The target is a transcription factor of the ArsR/SmtB family of metalloregulators, from Paracoccaceae bacteria. The site of interest runs from a helix bearing Arg76, across the strands that hold Gln82 to Arg85 and Ile90 to Arg93, and on to Lys95, Arg96 and Glu98. The binder is an antibody Fv.

Target sequence: MGTHERHLKVEEAKANGQVSFENEIPAISRFLKSISHEGRLQILCHLSSGEKTVGELEALLGVRQAAVSQQLSRLRNDGLVQCRRSGKSIIYRLKRQECSEQLGALHHFLGKDQG

Starting heavy and light chains: VH: EVQLVESGGGLIQPGGSLRLSCVVSGFTVSDNDMSWIRQAPGKGLEWVSVISLLDPPKYADSVKGRFTISRDSSQNTLYLQMNSLRAEDTAVYYCAREEWVIDAWGQGTLVTVSS VL: DIQMTQSPSPLSASVGDRVTITCQASQDVFRNLNWYQQKPGKAPKLLIHDATSLQAGVPSRFSGSGSGTDFTFTISSLQPEDIATYYCQQNFSVPYTFGGGTKVEIK

Here is the predicted structure of the unmutated complex.
């Protein structure tokens, strides 16, 4: 569904008094599915402070490199991280610069309710 | 100094095949995502294909099944194999390197597909 | 695919004018939006990356703003050497699509 078709649907929903979340639900759903894994959430939190090598992420998460690499592959496919090689290392950074703000908002609403 | 030098363009009949080469220097061809971008005479830029560090190659729909991107680290060269060429494939083909974003381009090589 | 709609095209302005080019994405690309300059007969050159970040060696009269779907590229004071075609490009998801280009000419 293209942007033009979504725009038309939003205008129809507003005319009917509906909430405008409909256009955003697929993107929100994909983001939530991507971060619903504890390891992927931890990776994103660490990358919020800057780019890191796979080895640095392995050390920070306390897991083997293969497990980190598997979760990084999912995050690349979900459009949340990107990578490049630097020497013998592979370096990752957030692909969505707003991701740390999104994670902070989730912490605010979900973390405070539990703690 | 980063340099990308394309070659292999020329005049070819519809249905024919060409292989473009891009010899790179100042970095190793396998260390970065690498792309082909083309520009039809008097027209804008069109992304064609990317070969990624960790993920399978991707192609624009207009060339999928006909073009194959590859690289050879021993020759520090990126390739684009173009089969079943059509008149609409006529363009200058640029080789490009990605450091988080496309930051370096070759001079381009002209492919003309004409009877 | 994410369509990139670029305007105006073409654009004529005088030396010293403030030039503004807009780019609209059909989907949210966050800040994954880059601006390239292409002079006649030359390969494109990166000017702005990540929507707002000036590439090293690029004059400060060039700037970018925006995020999400609406982006703006500005030349604060047009110089004769700025005659070129300018392209936006999203690199959020493949295919990494370009805008149609804006040819900037001097009156």
């Amino acid at each position: 569904m293209g942007t033009h078709e979504r725009h038309l649907k939003v205008e129809e929903a507003k005319a009917n008094g509906q909430v405008s979340f409909e256009n955003e639900i697929p993107a929100i759903s994909r983001f939530l599915k991507s971060i619903s894994h504890e390891g992927r959430l931890q990776i994103l939190c660490h990358l919020s402070s800057g780019e890191k090598t796979v080895g640095e992420l392995e050390a920070l998460l306390g897991v083997r490199q293969a497990a980190v690499s598997q979760q990084l592959s999912r995050l690349r496919n979900d459009g949340l991280v990107q990578c490049r090689r630097s020497g013998k290392s592979i370096i990752y950074r957030l692909k969505r610069q707003e991701c740390s703000e999104q994670l902070g908002a989730l912490h605010h609403f979900l973390g405070k309710d539990q703690g | 100094e980063v340099q990308l030098v394309e070659s292999g363009g020329g005049l070819i009949q519809p249905g024919g095949s060409l292989r473009l080469s891009c010899v790179v220097s100042g970095f190793t061809v396998s260390d970065n995502d690498m792309s082909w971008i083309r520009q039809a005479p008097g027209k804008g830029l069109e992304w064609v294909s990317v070969i990624s560090l960790l993920d399978p190659p991707k192609y624009a729909d207009s060339v999928k099944g006909r073009f194959t991107i590859s690289r050879d680290s021993s020759q520090n060269t990126l390739y684009l194999q173009m089969n079943s060429l059509r008149a609409e494939d006529t363009a200058v083909y640029y080789c490009a390197r990605e450091e988080w974003v496309i930051d370096a381009w070759g001079q381009g090589t002209l492919v003309t597909v004409s009877s | 695919d994410i369509q990139m709609t670029q305007s105006p095209s073409p654009l004529s302005a005088s030396v010293g004018d403030r030039v503004t080019i807009t780019c609209q994405a059909s989907q949210d690309v966050f800040r994954n939006l880059n601006w390239y300059q292409q002079k006649p007969g030359k390969a494109p050159k990166l000017l702005i990356h990540d929507a707002t970040s000036l590439q090293a060696g690029v004059p400060s009269r060039f700037s970018g703003s925006g995020s999400g779907t609406d982006f703006t590229f500005t030349i604060s004071s047009l110089q004769p050497e700025d005659i070129a075609t300018y392209y936006c490009q999203q690199n959020f998801s493949v295919p990494y699509t370009f805008g149609g280009g804006t040819k900037v000419e001097i009156k």

Every structure and binding effect described here is a computational prediction, with no measurement behind it. Numbering runs sequentially along each chain. Antibody residues are marked heavy or light, and unmarked residues belong to the target.

At the start, the heavy chain's loops cover Arg76 and the strands, while the light chain's loops meet the stretch from Arg93 to Glu98. Each mutant is built on and compared with the parent, meaning the best design so far.

The first mutant changes heavy aspartate 55 to glutamate and heavy glutamate 99 to tryptophan. The predicted effect on binding, judged against the parent, is a reduction. Heavy Glu55, in CDR-H2, keeps the salt bridge to Arg76, and heavy Trp99, in CDR-H3, rests against Arg84, which the old glutamate only grazed. These contacts do not explain the loss, and the parent stays.

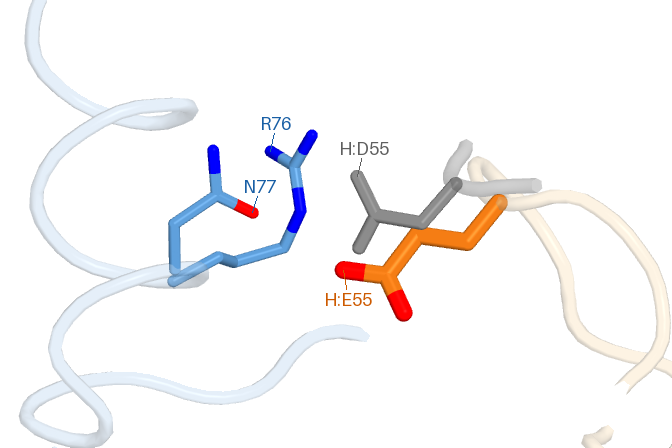
Heavy aspartate 55 to glutamate beside Arg76 and Asn77, with the old side chain in gray, the new one in orange and target residues in blue. Dashes in these pictures mark polar contacts in a single prediction; the text counts only contacts that most of the models share.

Introduced together, heavy leucine 54 to serine and light phenylalanine 92 to leucine give a predicted affinity that is severely compromised. The mutant has no reliable placement on the target. In the parent, heavy Leu54 nestles against Arg76, Cys83 and Ile90, and light Phe92, in CDR-L3, makes a backbone hydrogen bond to Lys95. A small, polar serine would cover that largely greasy patch poorly, though either change could be responsible.

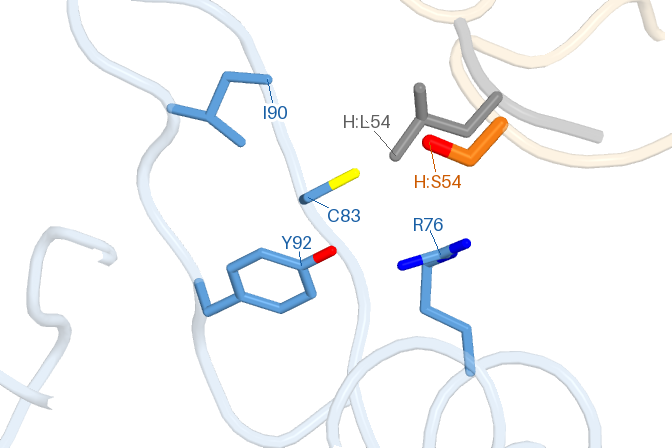
Heavy leucine 54 to serine, with Arg76, Cys83, Ile90 and Tyr92.

For heavy aspartate 33 to serine, light phenylalanine 30 to tryptophan and light asparagine 32 to isoleucine, the computed call is no real difference. Heavy position 33 has no lasting contact either way. In CDR-L1, light Trp30 keeps the packing on Arg96 and Glu98 and reaches Gln102, while light Ile32 trades a hydrogen bond to the Lys95 backbone for packing on Lys95 and Arg96. Light Arg31 gains a backbone hydrogen bond to Glu98 but leaves Gln97, and heavy Trp100 leaves Tyr92. Gains and losses may cancel, and nothing is carried forward.

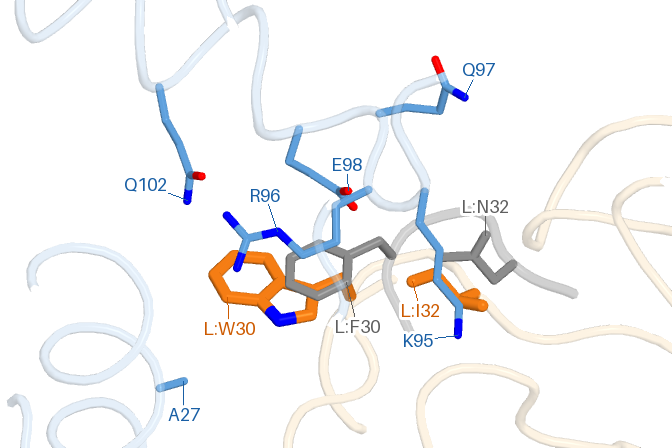
Light phenylalanine 30 to tryptophan and light asparagine 32 to isoleucine, near Lys95, Arg96, Glu98 and Gln102.

With heavy leucine 54 to valine and light arginine 31 to lysine, the modelled interaction is undermined. The shorter heavy Val54 still meets Arg76 and Cys83 but misses Ile90. Light Lys31 keeps its charge, yet holds neither the arginine's salt bridge to Glu98 nor its packing on Gln97 and Glu98. Light Phe92 picks up Gly79, apparently too little to compensate for two conservative swaps that each shed contact.

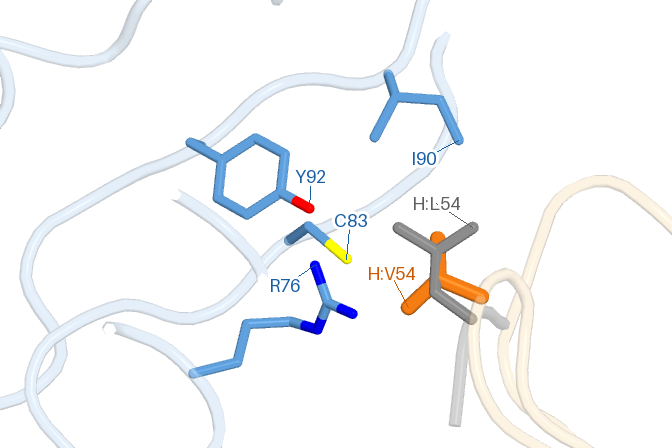
Heavy leucine 54 to valine, with Arg76, Cys83, Ile90 and Tyr92.

For binding to the target, light asparagine 32 to isoleucine with light asparagine 91 to threonine is predicted to be beneficial. Light Ile32 again gives up the hydrogen bond to the Lys95 backbone and lies against Lys95 and Arg96. Both are charged at the tip but have long hydrocarbon stems, which can suit a nonpolar neighbor. Light Thr91 preserves the backbone hydrogen bond to Lys95, and light Arg31 loses its packing on Gln97. The isoleucine was also in an earlier neutral mutant, so it cannot take sole credit. This pair becomes the parent.

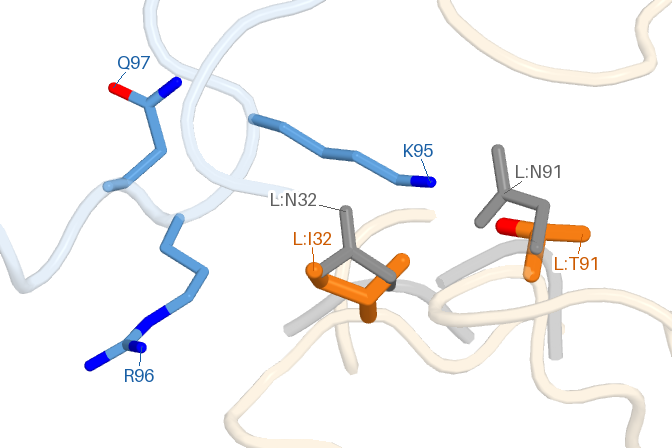
Light asparagine 32 to isoleucine and light asparagine 91 to threonine, beside Lys95, Arg96 and Gln97.

The effect of light arginine 31 to serine and light phenylalanine 92 to arginine on predicted binding is about neutral. Light Arg31 only brushes Gln97 and Glu98 in this parent, whereas the serine hydrogen bonds to Glu98 through both backbone and side chain. Heavy Asp31 also regains a salt bridge to Arg85. Light Arg92 keeps the backbone bond to Lys95, but loses packing on Arg96 and brings a positive charge close to the target's Arg30. That repulsion may offset the gains, and the parent is unchanged.

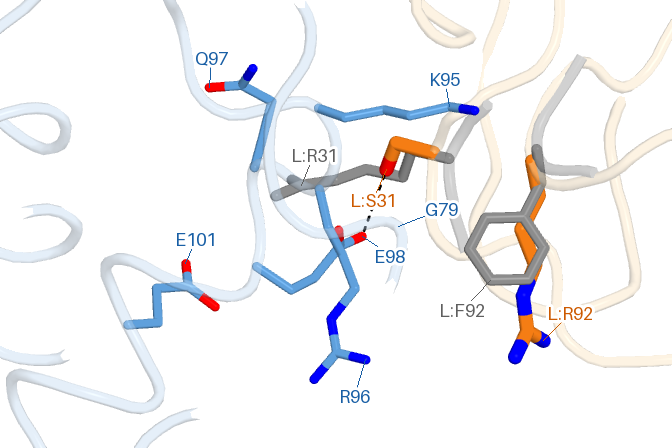
Light phenylalanine 92 to arginine and light arginine 31 to serine, with Gly79, Lys95, Arg96, Gln97 and Glu98.

Changing heavy leucine 54 to threonine and heavy tryptophan 100 to aspartate gives an expected affinity that is far lower. No dependable complex emerges. The parent's heavy Trp100, in CDR-H3, spreads over Gln82, Cys83, Arg84, Ile91, Tyr92 and Arg93, and its backbone hydrogen bonds to Gln82. Aspartate might seem a match for the arginines, but it cannot supply that broad surface, and threonine probably weakens the neighboring leucine patch too.

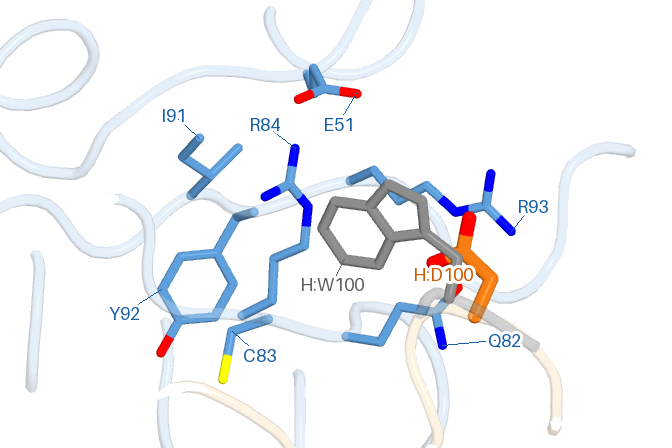
Heavy tryptophan 100 to aspartate, laid onto the parent's pose, with Gln82, Cys83, Arg84, Ile91, Tyr92 and Arg93.

The next mutant combines heavy aspartate 31 to proline, heavy aspartate 55 to proline and light aspartate 50 to isoleucine. The predicted call: much worse. Its position on the target is uncertain. In the parent, heavy Asp31 in CDR-H1 lies against Arg85 and bonds with it backbone to backbone, heavy Asp55 pairs with Arg76, and light Asp50 in CDR-L2 skims Arg93. Removing three acids facing arginines plausibly spoils the charge match, and the prolines may also distort their loops.

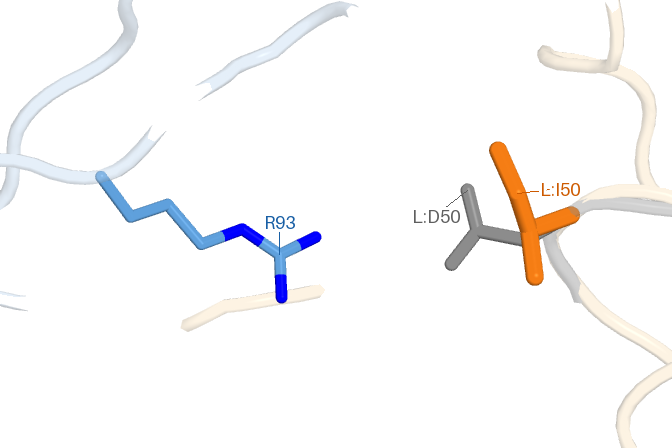
Light aspartate 50 to isoleucine, laid onto the parent's pose, beside Arg93.

After light phenylalanine 30 to isoleucine and light aspartate 50 to asparagine, the computed interaction is badly undermined. This mutant also finds no settled pose. Isoleucine lacks the flat ring that light Phe30 sets against Arg96 and Glu98, and asparagine removes a negative charge near Arg93. That acid makes little direct contact, so any role it has may be longer-range or structural.

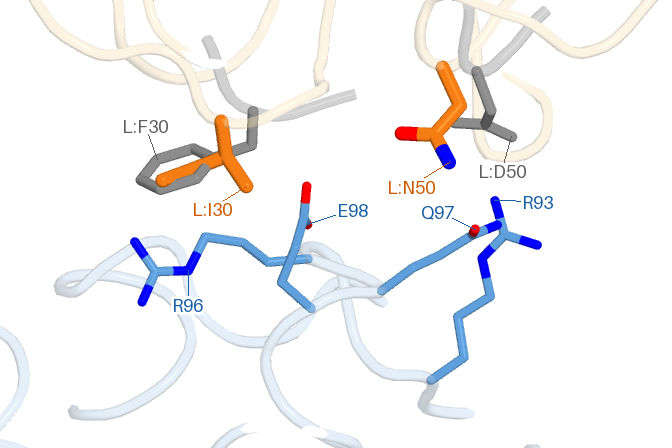
Light phenylalanine 30 to isoleucine and light aspartate 50 to asparagine, with Arg93, Arg96, Gln97 and Glu98.

Taken together, heavy aspartate 55 to glycine, heavy tryptophan 100 to phenylalanine and light phenylalanine 92 to leucine are predicted to be strongly detrimental. There is no trustworthy pose to inspect. The changes remove the acid that pairs with Arg76, shrink the ring covering the strands and replace the ring resting on Arg96, so several supports may weaken at once.

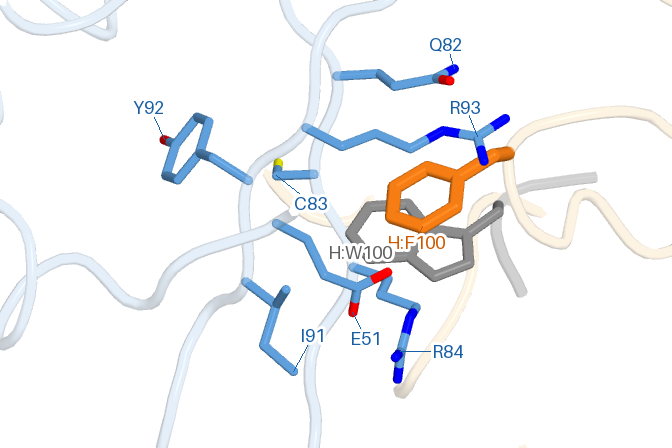
Heavy tryptophan 100 to phenylalanine, with Gln82, Cys83, Arg84, Ile91, Tyr92 and Arg93.

The modelled effect of light aspartate 28 to glycine and light phenylalanine 30 to tryptophan is an improvement. Light Asp28 had no persistent contact, but the glycine forms a backbone-to-backbone hydrogen bond with Asn23. Light Trp30 keeps Arg96 and Glu98 and adds Ala27, Ile28 and Gln102. It did not pack on Ala27 or Ile28 in its earlier appearance, so the flexible glycine may help the loop settle against that helix. Elsewhere, heavy Glu98 bonds to Gln82, light Asp50 meets Gln97 and light Phe92 meets Ala27, while heavy Leu53 leaves Ile90 and light Phe92 loses its bond to Lys95. Both changes pass into the new parent.

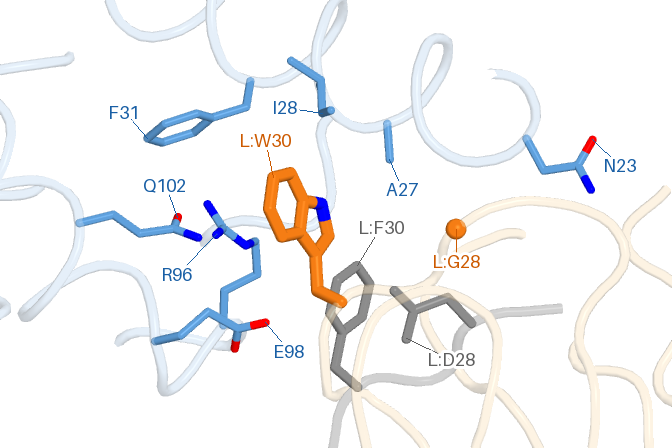
Light phenylalanine 30 to tryptophan and light aspartate 28 to glycine, with Asn23, Ala27, Ile28, Arg96, Glu98 and Gln102.

Introduced into this parent, heavy aspartate 55 to serine and heavy tryptophan 100 to phenylalanine give a predicted affinity that is sharply reduced. Heavy Ser55 hardly reaches Arg76, so the salt bridge is gone. Heavy Phe100 keeps the backbone bond to Gln82 and most of the packing, but misses Ile91. The bond from heavy Glu98 to Gln82 and the contact of light Phe92 with Gly79 also disappear. Both the acid and the larger ring may matter, though this mutant cannot separate them.

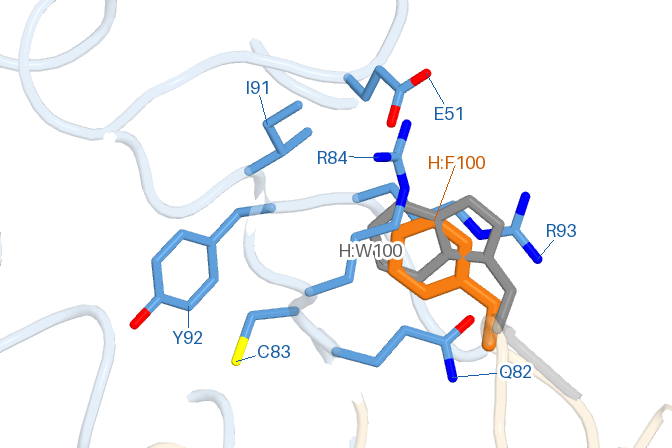
Heavy tryptophan 100 to phenylalanine, among Gln82, Cys83, Arg84, Ile91 and Arg93.

For heavy leucine 54 to isoleucine with light aspartate 50 to phenylalanine, the computed call is far worse. The binding mode cannot be placed with confidence. Isoleucine is as greasy as leucine but branches nearer the backbone, and may fit Arg76, Cys83 and Ile90 less well. Equally, a bulky ring may not fit where light Asp50 touches Gln97.

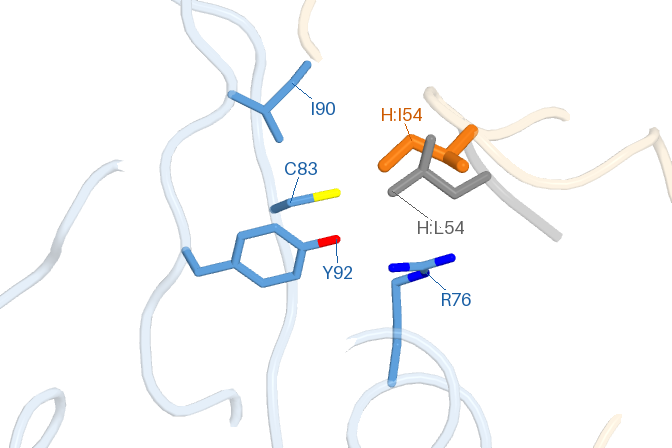
Heavy leucine 54 to isoleucine, with Arg76, Cys83, Ile90 and Tyr92.

With heavy asparagine 32 to leucine, heavy glutamate 99 to asparagine and light phenylalanine 92 to tyrosine, the predicted interaction is reinforced. Heavy Leu32 packs against Arg84, which the old asparagine only grazed, and heavy Asn99 holds the same arginine with a hydrogen bond in place of this parent's salt bridge. Light Tyr92 stays on Ala27 and Arg30, leaves Gly79 and adds a hydrogen bond to Arg30, as its hydroxyl would allow. Heavy Leu53 returns to Ile90. Closer packing and hydrogen bonding seem to outweigh the lost charge pair, and all three changes join the parent.

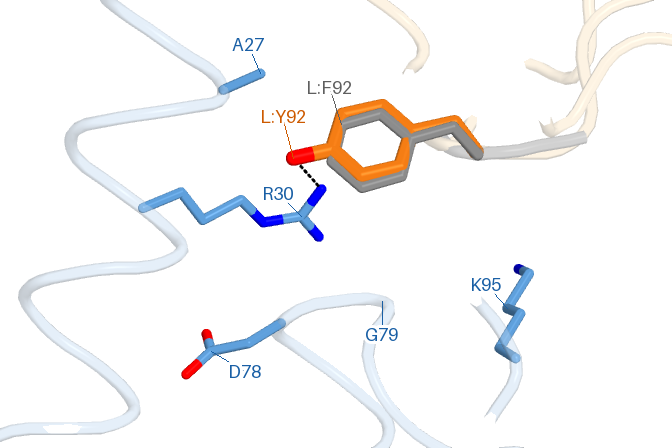
Light phenylalanine 92 to tyrosine, with Ala27, Arg30, Asp78, Gly79 and Lys95.

For binding, heavy leucine 54 to phenylalanine with light tyrosine 92 to arginine is expected to be detrimental. Heavy Phe54 touches the same residues as the leucine, though heavy Leu53 slips off Ile90. Light Arg92 bonds to the Asp78 backbone, but gives up the tyrosine's hold on Ala27 and Arg30 and puts like charges side by side at Arg30. An arginine here was tolerated in an earlier neutral mutant, perhaps because it had compensating gains and no tyrosine bond to lose. The parent stands.

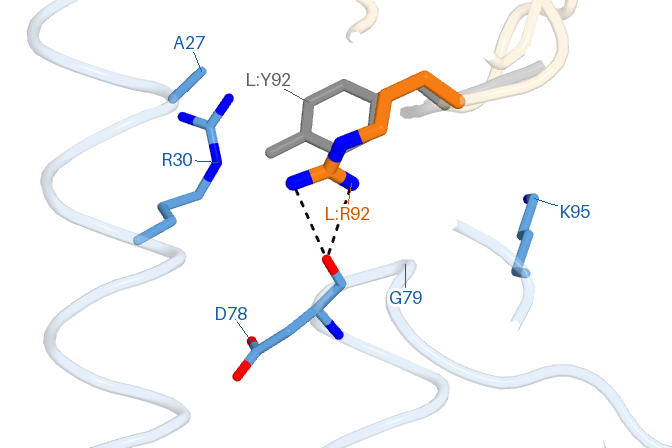
Light tyrosine 92 to arginine, with Ala27, Arg30, Asp78, Gly79 and Lys95.

The predicted effect of heavy leucine 32 to tryptophan and light isoleucine 32 to aspartate is a reduction in binding. Heavy Trp32, though larger, loses the leucine's packing on Arg84 and finds no stable partner. Light Asp32 stays against Arg96 and swaps packing on Lys95 for a salt bridge, while light Tyr92 gains a backbone hydrogen bond to Arg30. The new polar contacts apparently do not repay the lost packing, and neither change is kept.

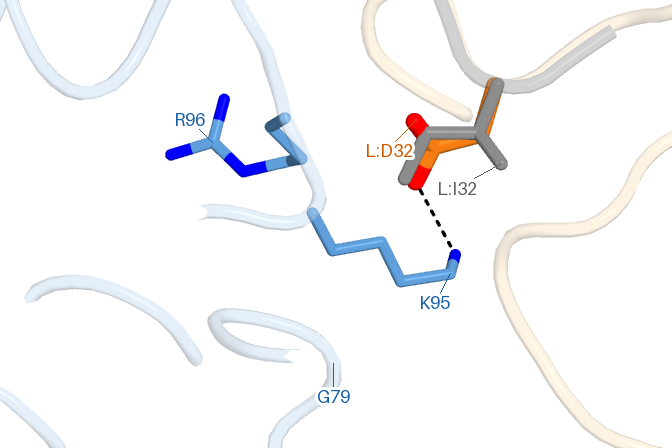
Light isoleucine 32 to aspartate, with Gly79, Lys95 and Arg96.

The best design overall is therefore that parent, carrying heavy Leu32 and Asn99 and light Gly28, Trp30, Ile32, Thr91 and Tyr92. It is predicted to bind far better than the starting antibody, with a confidently modelled interface.

Final heavy and light chains: VH: EVQLVESGGGLIQPGGSLRLSCVVSGFTVSDLDMSWIRQAPGKGLEWVSVISLLDPPKYADSVKGRFTISRDSSQNTLYLQMNSLRAEDTAVYYCARENWVIDAWGQGTLVTVSS VL: DIQMTQSPSPLSASVGDRVTITCQASQGVWRILNWYQQKPGKAPKLLIHDATSLQAGVPSRFSGSGSGTDFTFTISSLQPEDIATYYCQQTYSVPYTFGGGTKVEIK

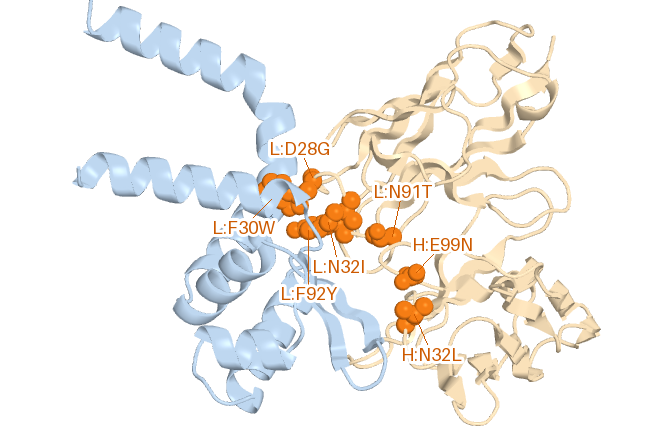
The whole final complex, with the target in pale blue, the binder in pale orange and side chains that differ from the start as orange spheres.

Because changes always came in groups, the preferences at single positions are inferences. On the heavy chain, the predictions favor a large aromatic, Trp100, across the target's strands, and leucines at heavy 53 and 54 against Cys83 and Ile90. They favor short acids at heavy 31 and 55, facing Arg85 and Arg76, and around Arg84 a medium-sized nonpolar residue at heavy 32 with a hydrogen-bonding one at heavy 99.

On the light chain, they favor glycine at 28 by Asn23, tryptophan at 30 between Ala27, Ile28 and Arg96, isoleucine at 32 along Lys95 and Arg96, threonine at 91 with its backbone bonded to Lys95, and tyrosine at 92 against the target's Arg30.

They argue against replacing heavy Leu54, Asp55 or Trp100, or light Asp50 despite its sparse contacts, since every mutant that did so lost predicted binding. Extra bulk at heavy 32 or 99 and a positive charge beside the target's Arg30 show no benefit. The site is rich in arginine and lysine, yet the favored binder pairs acids with only some of them, and meets the others with close packing and hydrogen bonds.